The target is a DUF4406 domain-containing protein from Flavobacterium: MSIKKIYIAGKVTGLPPQEVKDKFSTAQATIEKLGFEAVNPIEVVKDFDIPWDVAMRKCIKALADCDAILVLDDWNDSKVAKIEIRLAIVLELEIFYNKPDFMPVVDPNNKHYFII

The starting design is a 70-residue minibinder: MISVEEFIKKVVKIAKNYPNFIIALIVEEEEDDGGSHVKVERLIIASKEEEPNTEEKIEELYDKIMEVAQ

This is the structural model for those sequences.
């Protein structure tokens, strides 16, 4: 299987910092238990005092080095997560959905990726 | 025959009975003489925490998921 690295995309802004850290750590543990390497943007951007554009550049570089993206269920409330998903589509990364109830239109000729 | 959407909905329902387990699926719809059906390309089951009956439950969960794909 060619998938080794999975980037985690989900809402950060507007949530309590500890809740964000726990959410992304839980997703990372899930990915690692399945035998993949997780790329957790909270760990990529360790210093929250840096400028937003510097933090975003670090995340974009990390995403570009991945084979896939895991889309957390709160992605639709996050401007950053939406940008990351659009980049993943352009880069032809595989897209894993965390909650199948939000699955997009199914194309019968496409592979579909789920973590449940 | 079952669509990918119907398949995944059934798997989610089964998974509620196995809260200690993580399921990764790679699937697609496959067409043949009998119409469309789900092809399970990859099924990975892992436990969230170690339990005495983990291996037995993985086999049970695997069998239930593959039965839905028939």
């Amino acid at each position: 299987m060619s998938i080794k690295k999975i980037y985690i995309a989900g809402k950060v802004t507007g949530l309590p910092p500890q809740e964000v850290k726990d959410k992304f750590s839980t997703a990372q543990a899930t990915i690692e238990k399945l035998g993949f390497e997780a790329v957790n943007p909270i760990e990529v951007v360790k210093d929250f005092d840096i400028p937003w554009d510097v933090a975003m550049r670090k995340c974009i570089k990390a995403l570009a080095d991945c084979d896939a993206i895991l889309v957390l269920d709160d992605w639709n409330d996050s401007k950053v997560a939406k940008i990351e998903i659009r980049l993943a589509i352009v880069l032809e990364l595989e897209i894993f959905y965390n909650k199948p109830d939000f699955m997009p239109v199914v194309d019968p000729n496409n592979k579909h990726y789920f973590i449940i | 025959m079952i669509s990918v959407e119907e398949f995944i909905k059934k798997v989610v329902k089964i998974a509620k009975n196995y809260p200690n387990f993580i399921i990764a699926l790679i699937v697609e719809e496959e067409e043949d003489d009998g119409g469309s059906h789900v092809k399970v390309e990859r099924l990975i089951i892992a436990s969230k925490e170690e339990e005495p009956n983990t291996e037995e439950k993985i086999e049970e969960l695997y069998d239930k998921i593959m039965e839905v794909a028939q």

The binder's first strand pairs with target H112, F114 and I116 through backbone hydrogen bonds. Its first helix lies against target P100, F114 and I116, while its sheet meets target T30, K33, L34 and F36. All structures and outcomes here are computed, not measured, so real binding may differ.

E5M/E41W replaces binder E5, which grazes target M103, and E41, which forms a salt bridge with target K111. In which direction does predicted binding move?

Downward, so the starting sequence remains the working design. The variant has no reliable placement on the target. Losing the salt bridge or adding a bulky ring may hurt, though E5M could also contribute.

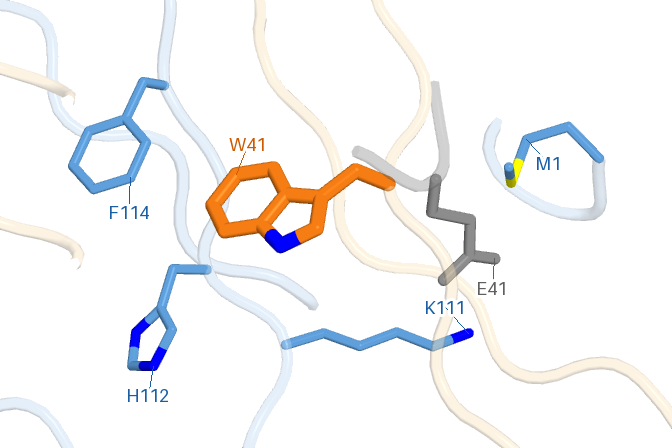
E41W is laid onto the earlier pose near target K111, H112 and F114, with the old side chain gray, the new one orange and target residues blue. Here and below, any dashes link polar atoms that lie close in one sampled model; the text goes by what most predictions agree on, which may be fewer bonds.

Binder K13 makes no lasting target contact, and A24 touches target L34. Is K13E/A24L predicted to bind more strongly than the working design?

Yes, and it becomes the working design. Binder L24 reaches target L34, F36, F96 and I115, while E13 stays out of contact. Leucine filling a hydrophobic pocket is the likeliest explanation, although neither change is tested alone.

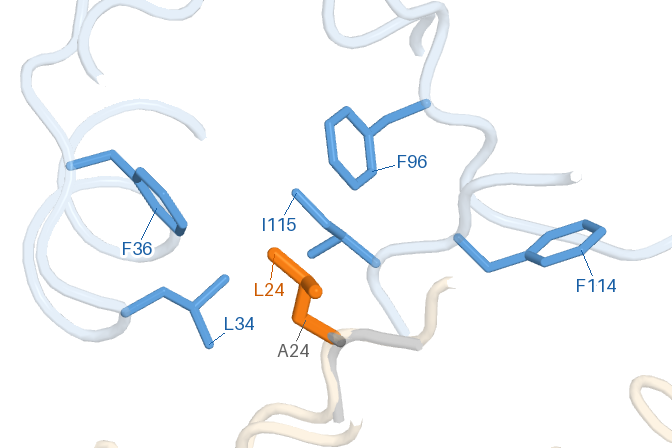
A24L is shown with target L34, F36, F96 and I115.

Binder L24 occupies that pocket, I26 rests on target Y113, and K48 makes a backbone hydrogen bond with target K33. Does L24V/I26K/K48R weaken predicted binding?

Yes, it does. Binder K26 gains a salt bridge with target E94 and R48 keeps the hydrogen bond, but V24 trades target F36 and I115 for Y113. Binder V4 and V27 also lose target H112. An underfilled pocket and frayed strand pairing may outweigh the new charge pair.

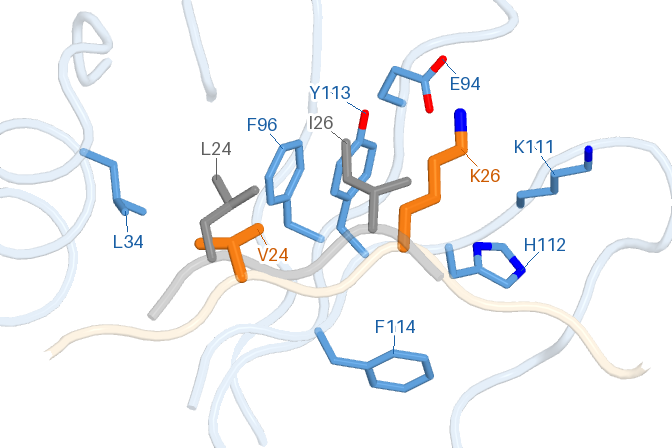
L24V/I26K is shown with target L34, E94, F96 and Y113.

Binder E29 makes a backbone hydrogen bond with target N110, and A46 touches target L34. Could E29N/A46L give a tighter modelled hold?

No, the hold stays similar, and the changes are not kept. Binder N29 adds backbone pairing with target N110, and L46 adds contact with target K33. These gains may be offset as binder L24 loses target I115 and binder K48 loses its hydrogen bond.

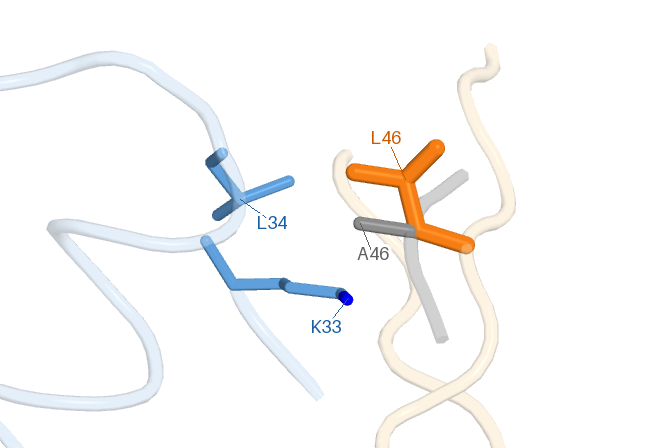
A46L is shown beside target K33 and L34.

Binder K9, E28 and A46 lie against target P100, K111 and L34, respectively. Is binding expected to be tighter or looser after K9M/E28R/A46F?

Far looser, with no dependable bound structure. Arginine may repel target K111, and phenylalanine may crowd target L34, but neither effect can be separated from the loss of binder K9.

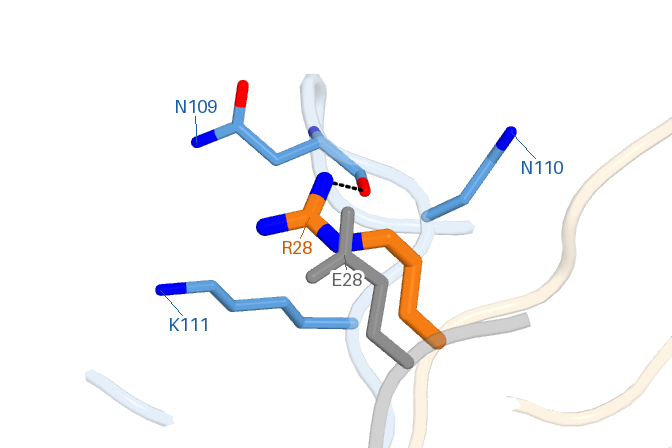
E28R is shown near target N109, N110 and K111.

Binder I22 nestles against target T30, K33 and L34, while I44 brushes target L34 and F36. What happens to predicted binding with I22W/I44F?

It falls sharply, and the binder's position becomes uncertain. The space against this target helix may be too shallow for one or both aromatic rings.

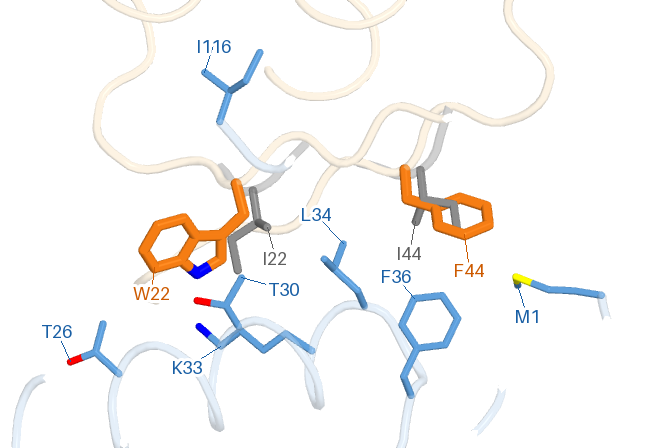
I22W/I44F is shown with target T30, K33, L34 and F36.

Binder E5 grazes target P100, V27 touches and pairs with target H112, and D63 has no stable target contact. Which way does E5D/V27I/D63K shift computed binding?

Downward. Binder D5 loses its faint contact, yet I27 keeps its pairing and adds target F114, and binder I26 gains target F96. The contacts do not explain the decline.

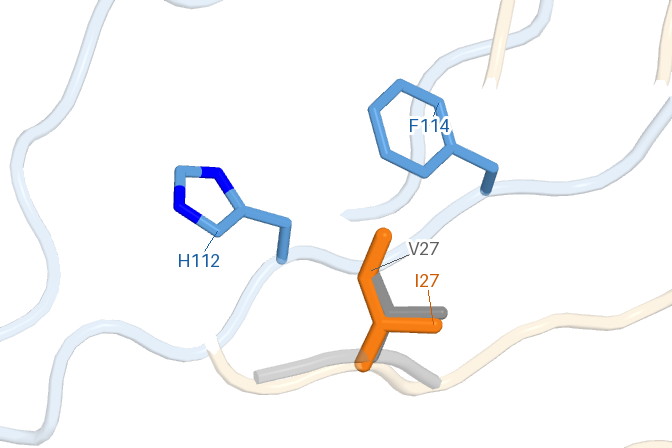
V27I is shown beside target H112 and F114.

Binder I44 lightly touches target L34 and F36, and S47 skims target K33. Is I44W/S47E a stronger predicted binder than the working design?

No, it is much weaker, and no convincing complex emerges. This is another variant with an aromatic residue at binder position 44, which suggests crowding there, though S47E may share the blame.

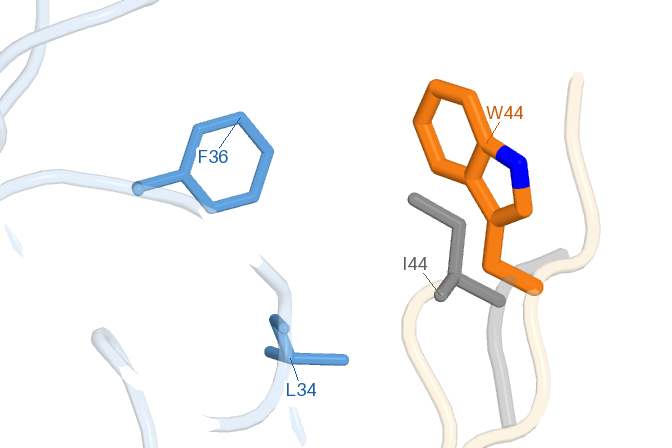
I44W is shown beside target L34 and F36.

Binder K9 rests on target P100, L24 fills the hydrophobic pocket, and L43 makes no consistent target contact. Does K9E/L24N/L43I make modelled binding weaker?

Yes, far weaker, without a settled position on the target. Burying asparagine's polar amide among hydrophobic side chains is probably costly, and glutamate at binder position 9 may repel nearby target D101.

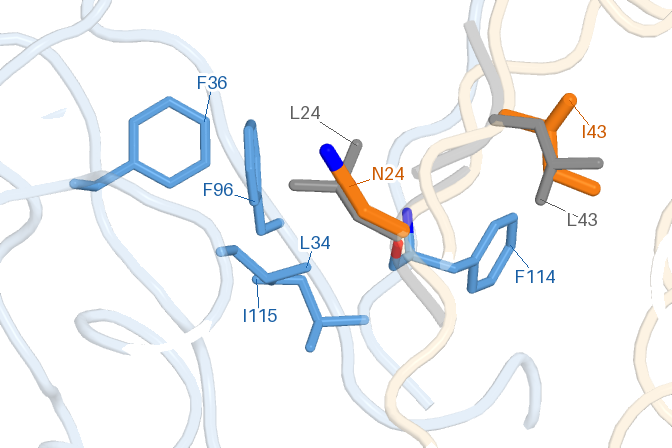
L24N/L43I is shown with target L34, F36, F96 and I115.

Binder E5 just reaches target P100, while L24 contacts target L34, F36, F96 and I115. Could E5M/L24W tighten the predicted hold?

No, it loosens greatly, leaving no trustworthy contacts to inspect. Tryptophan is hydrophobic but may overfill a pocket that accommodates leucine. An effect of E5M cannot be excluded.

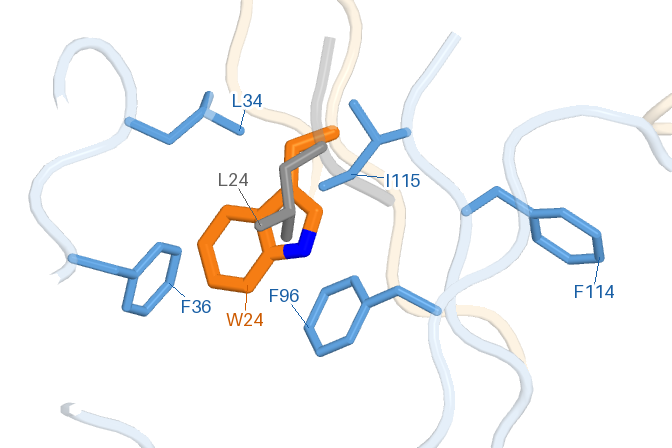
L24W is shown with target L34, F36, F96 and I115.

Binder F21 brushes target I116, and E41 lies against target K111. Is computed binding tighter or looser after F21W/E41R?

Much looser, and the bound arrangement is unresolved. Arginine puts a positive charge beside the target lysine, so repulsion is plausible. The larger ring at binder position 21 might also disturb the pairing strand.

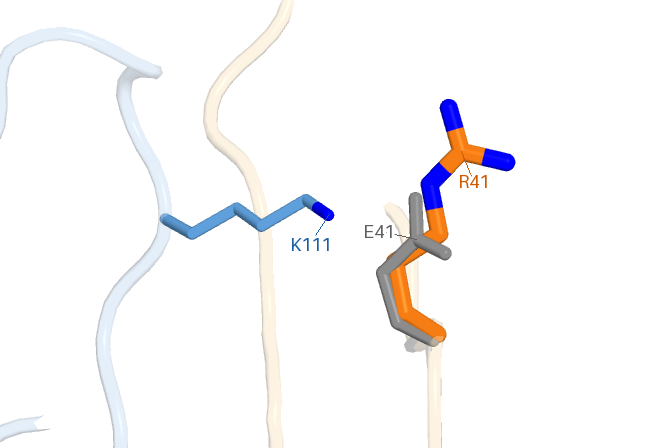
E41R is shown beside target K111.

Binder I22 contacts target T30, K33 and L34, and L24 sits in the adjoining pocket. What is expected to happen to binding with I22L/L24Y?

It likely drops steeply, and the variant cannot be placed reliably. Tyrosine brings bulk and a hydroxyl that the pocket may not accept, while leucine's different branching may fit binder position 22 less well.

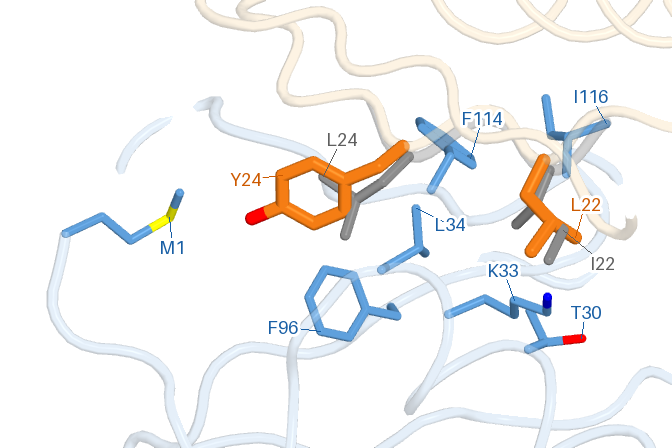
I22L/L24Y is shown with target T30, K33, L34 and F96.

Binder I26 and E41 touch target Y113 and K111, respectively, and S47 grazes target K33. In which direction does I26Y/E41D/S47Y move predicted binding?

Sharply downward, with no well-defined complex. The tyrosines may crowd the interface, and the shorter aspartate may reach target K111 poorly, but the cause remains uncertain.

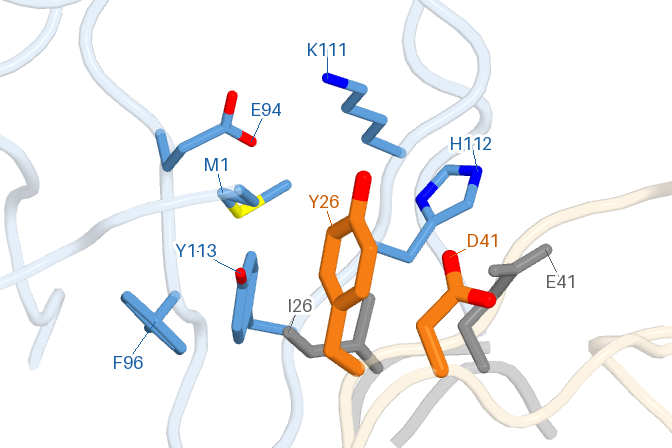
I26Y/E41D is shown with target E94, F96, K111 and Y113.

Binder E5 skims target P100, and L25 pairs with the backbone of target F114. Is E5V/L25V expected to bind more strongly than the working design?

No, about equally, so it is set aside. Binder V25 keeps the pairing, as suits an interaction made by the backbone. Binder V5 settles against target P100, perhaps balancing the contacts lost by binder L24 with target I115 and by binder A46 with target L34.

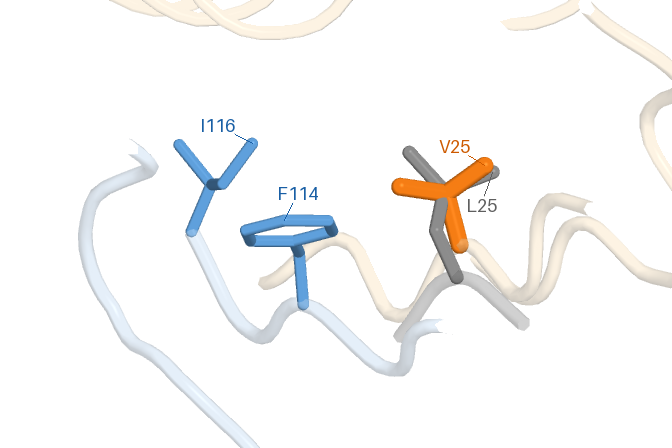
L25V is shown beside target F114 and I116.

Binder E41 touches target K111, and K48 makes a backbone hydrogen bond with target K33. Does E41V/K48Y weaken computed binding?

Yes, greatly, and the binder finds no clear seat. Valine may be too short to cover target K111, or tyrosine may suit the binder's loop poorly. This variant cannot distinguish the two.

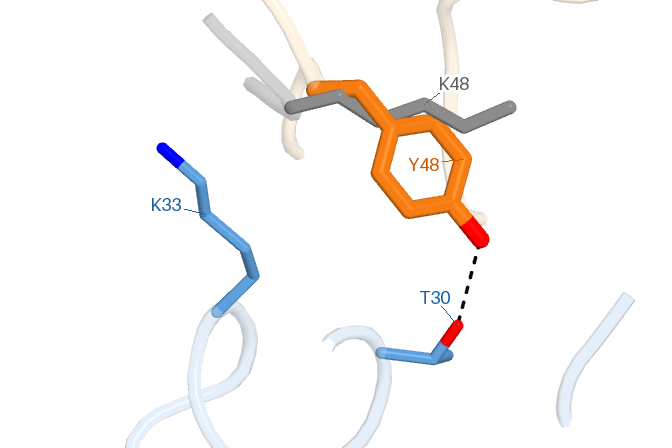
K48Y is shown near target T30 and K33.

Binder I8 lies against target P100 and F114, and K9 also touches target P100. Could I8V/K9R give a tighter predicted hold?

Yes, and the variant becomes the working design. Both positions keep their contacts, and binder R9 adds a salt bridge with target D101. Arginine's long reach plausibly helps, even as binder V4 loses target F114 and binder E29 loses its bond to target N110. The contribution of I8V is unknown.

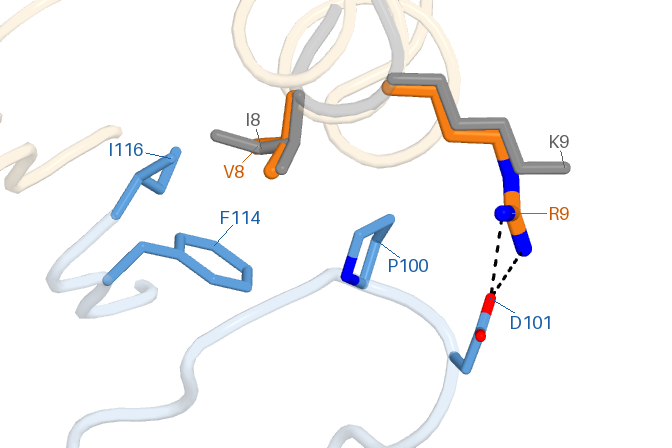
I8V/K9R is shown with target P100, D101 and F114.

Binder E41 now touches target K111, I44 meets target L34 and F36, and A46 meets target K33 and L34. Is modelled binding tighter or looser after E41L/I44K/A46V?

Far tighter, and the changes are kept. Binder L41 lies against target K111, K44 hydrogen-bonds to the backbone of target L34, and V46 touches target K33. Lysine may satisfy an exposed carbonyl near the end of the target helix, while leucine may cover the hydrocarbon stem of target K111. Together the changes apparently outweigh lost contacts, including binder L24 with target I115 and binder E28 with target K111.

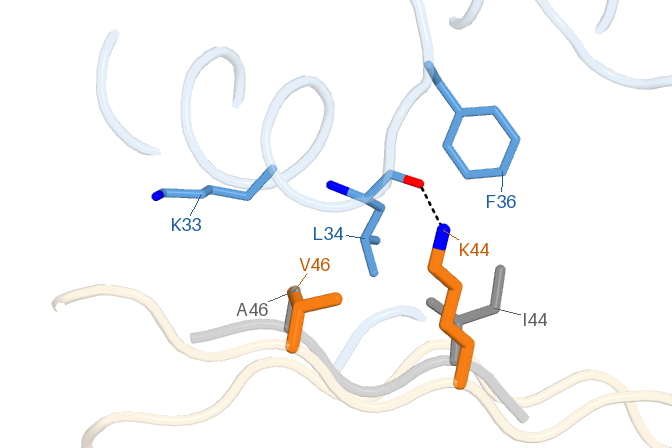
I44K/A46V is shown with target K33, L34 and F36.

The best design carries I8V/K9R/K13E/A24L/E41L/I44K/A46V and is predicted to bind far better than the start, with a confidently modelled interface: MISVEEFVRKVVEIAKNYPNFIILLIVEEEEDDGGSHVKVLRLKIVSKEEEPNTEEKIEELYDKIMEVAQ

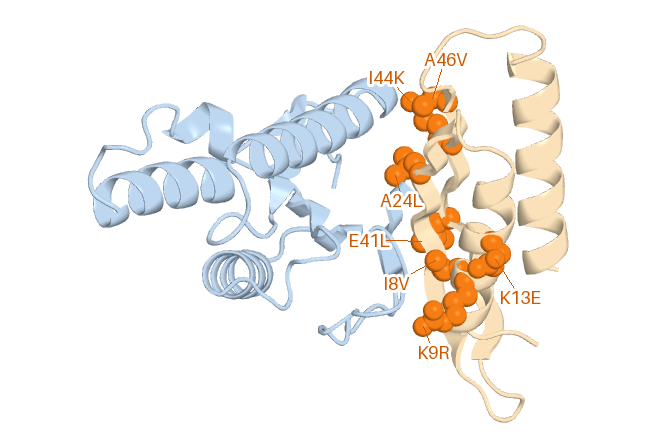
The final complex shows the target in pale blue and the binder in pale orange, with side chains that differ from the start as orange spheres.

The predictions favor a binder that extends the target's sheet, with binder I23, L25, V27 and E29 pairing with the backbones of target I116, F114, H112 and N110. Aliphatic side chains support this seam: binder I22 against the target helix, I26 against target Y113, and valines at 4, 8, 11 and 12 over target P100, H112, F114 and I116.

Because the changes come in groups, individual preferences are inferences. Binder position 24 appears to want leucine for the pocket of target L34, F36 and F96, since designs with smaller, polar or aromatic residues there fare worse. Around the edge, the predictions favor arginine at 9 for target D101, and the combination of leucine at 41 for target K111, lysine at 44 for the backbone of target L34, and valine at 46 for target K33. They disfavor arginine facing target K111, glutamate at binder position 9 and, most consistently, new aromatic rings on the binder's sheet, particularly at 22, 24, 26, 44 and 46.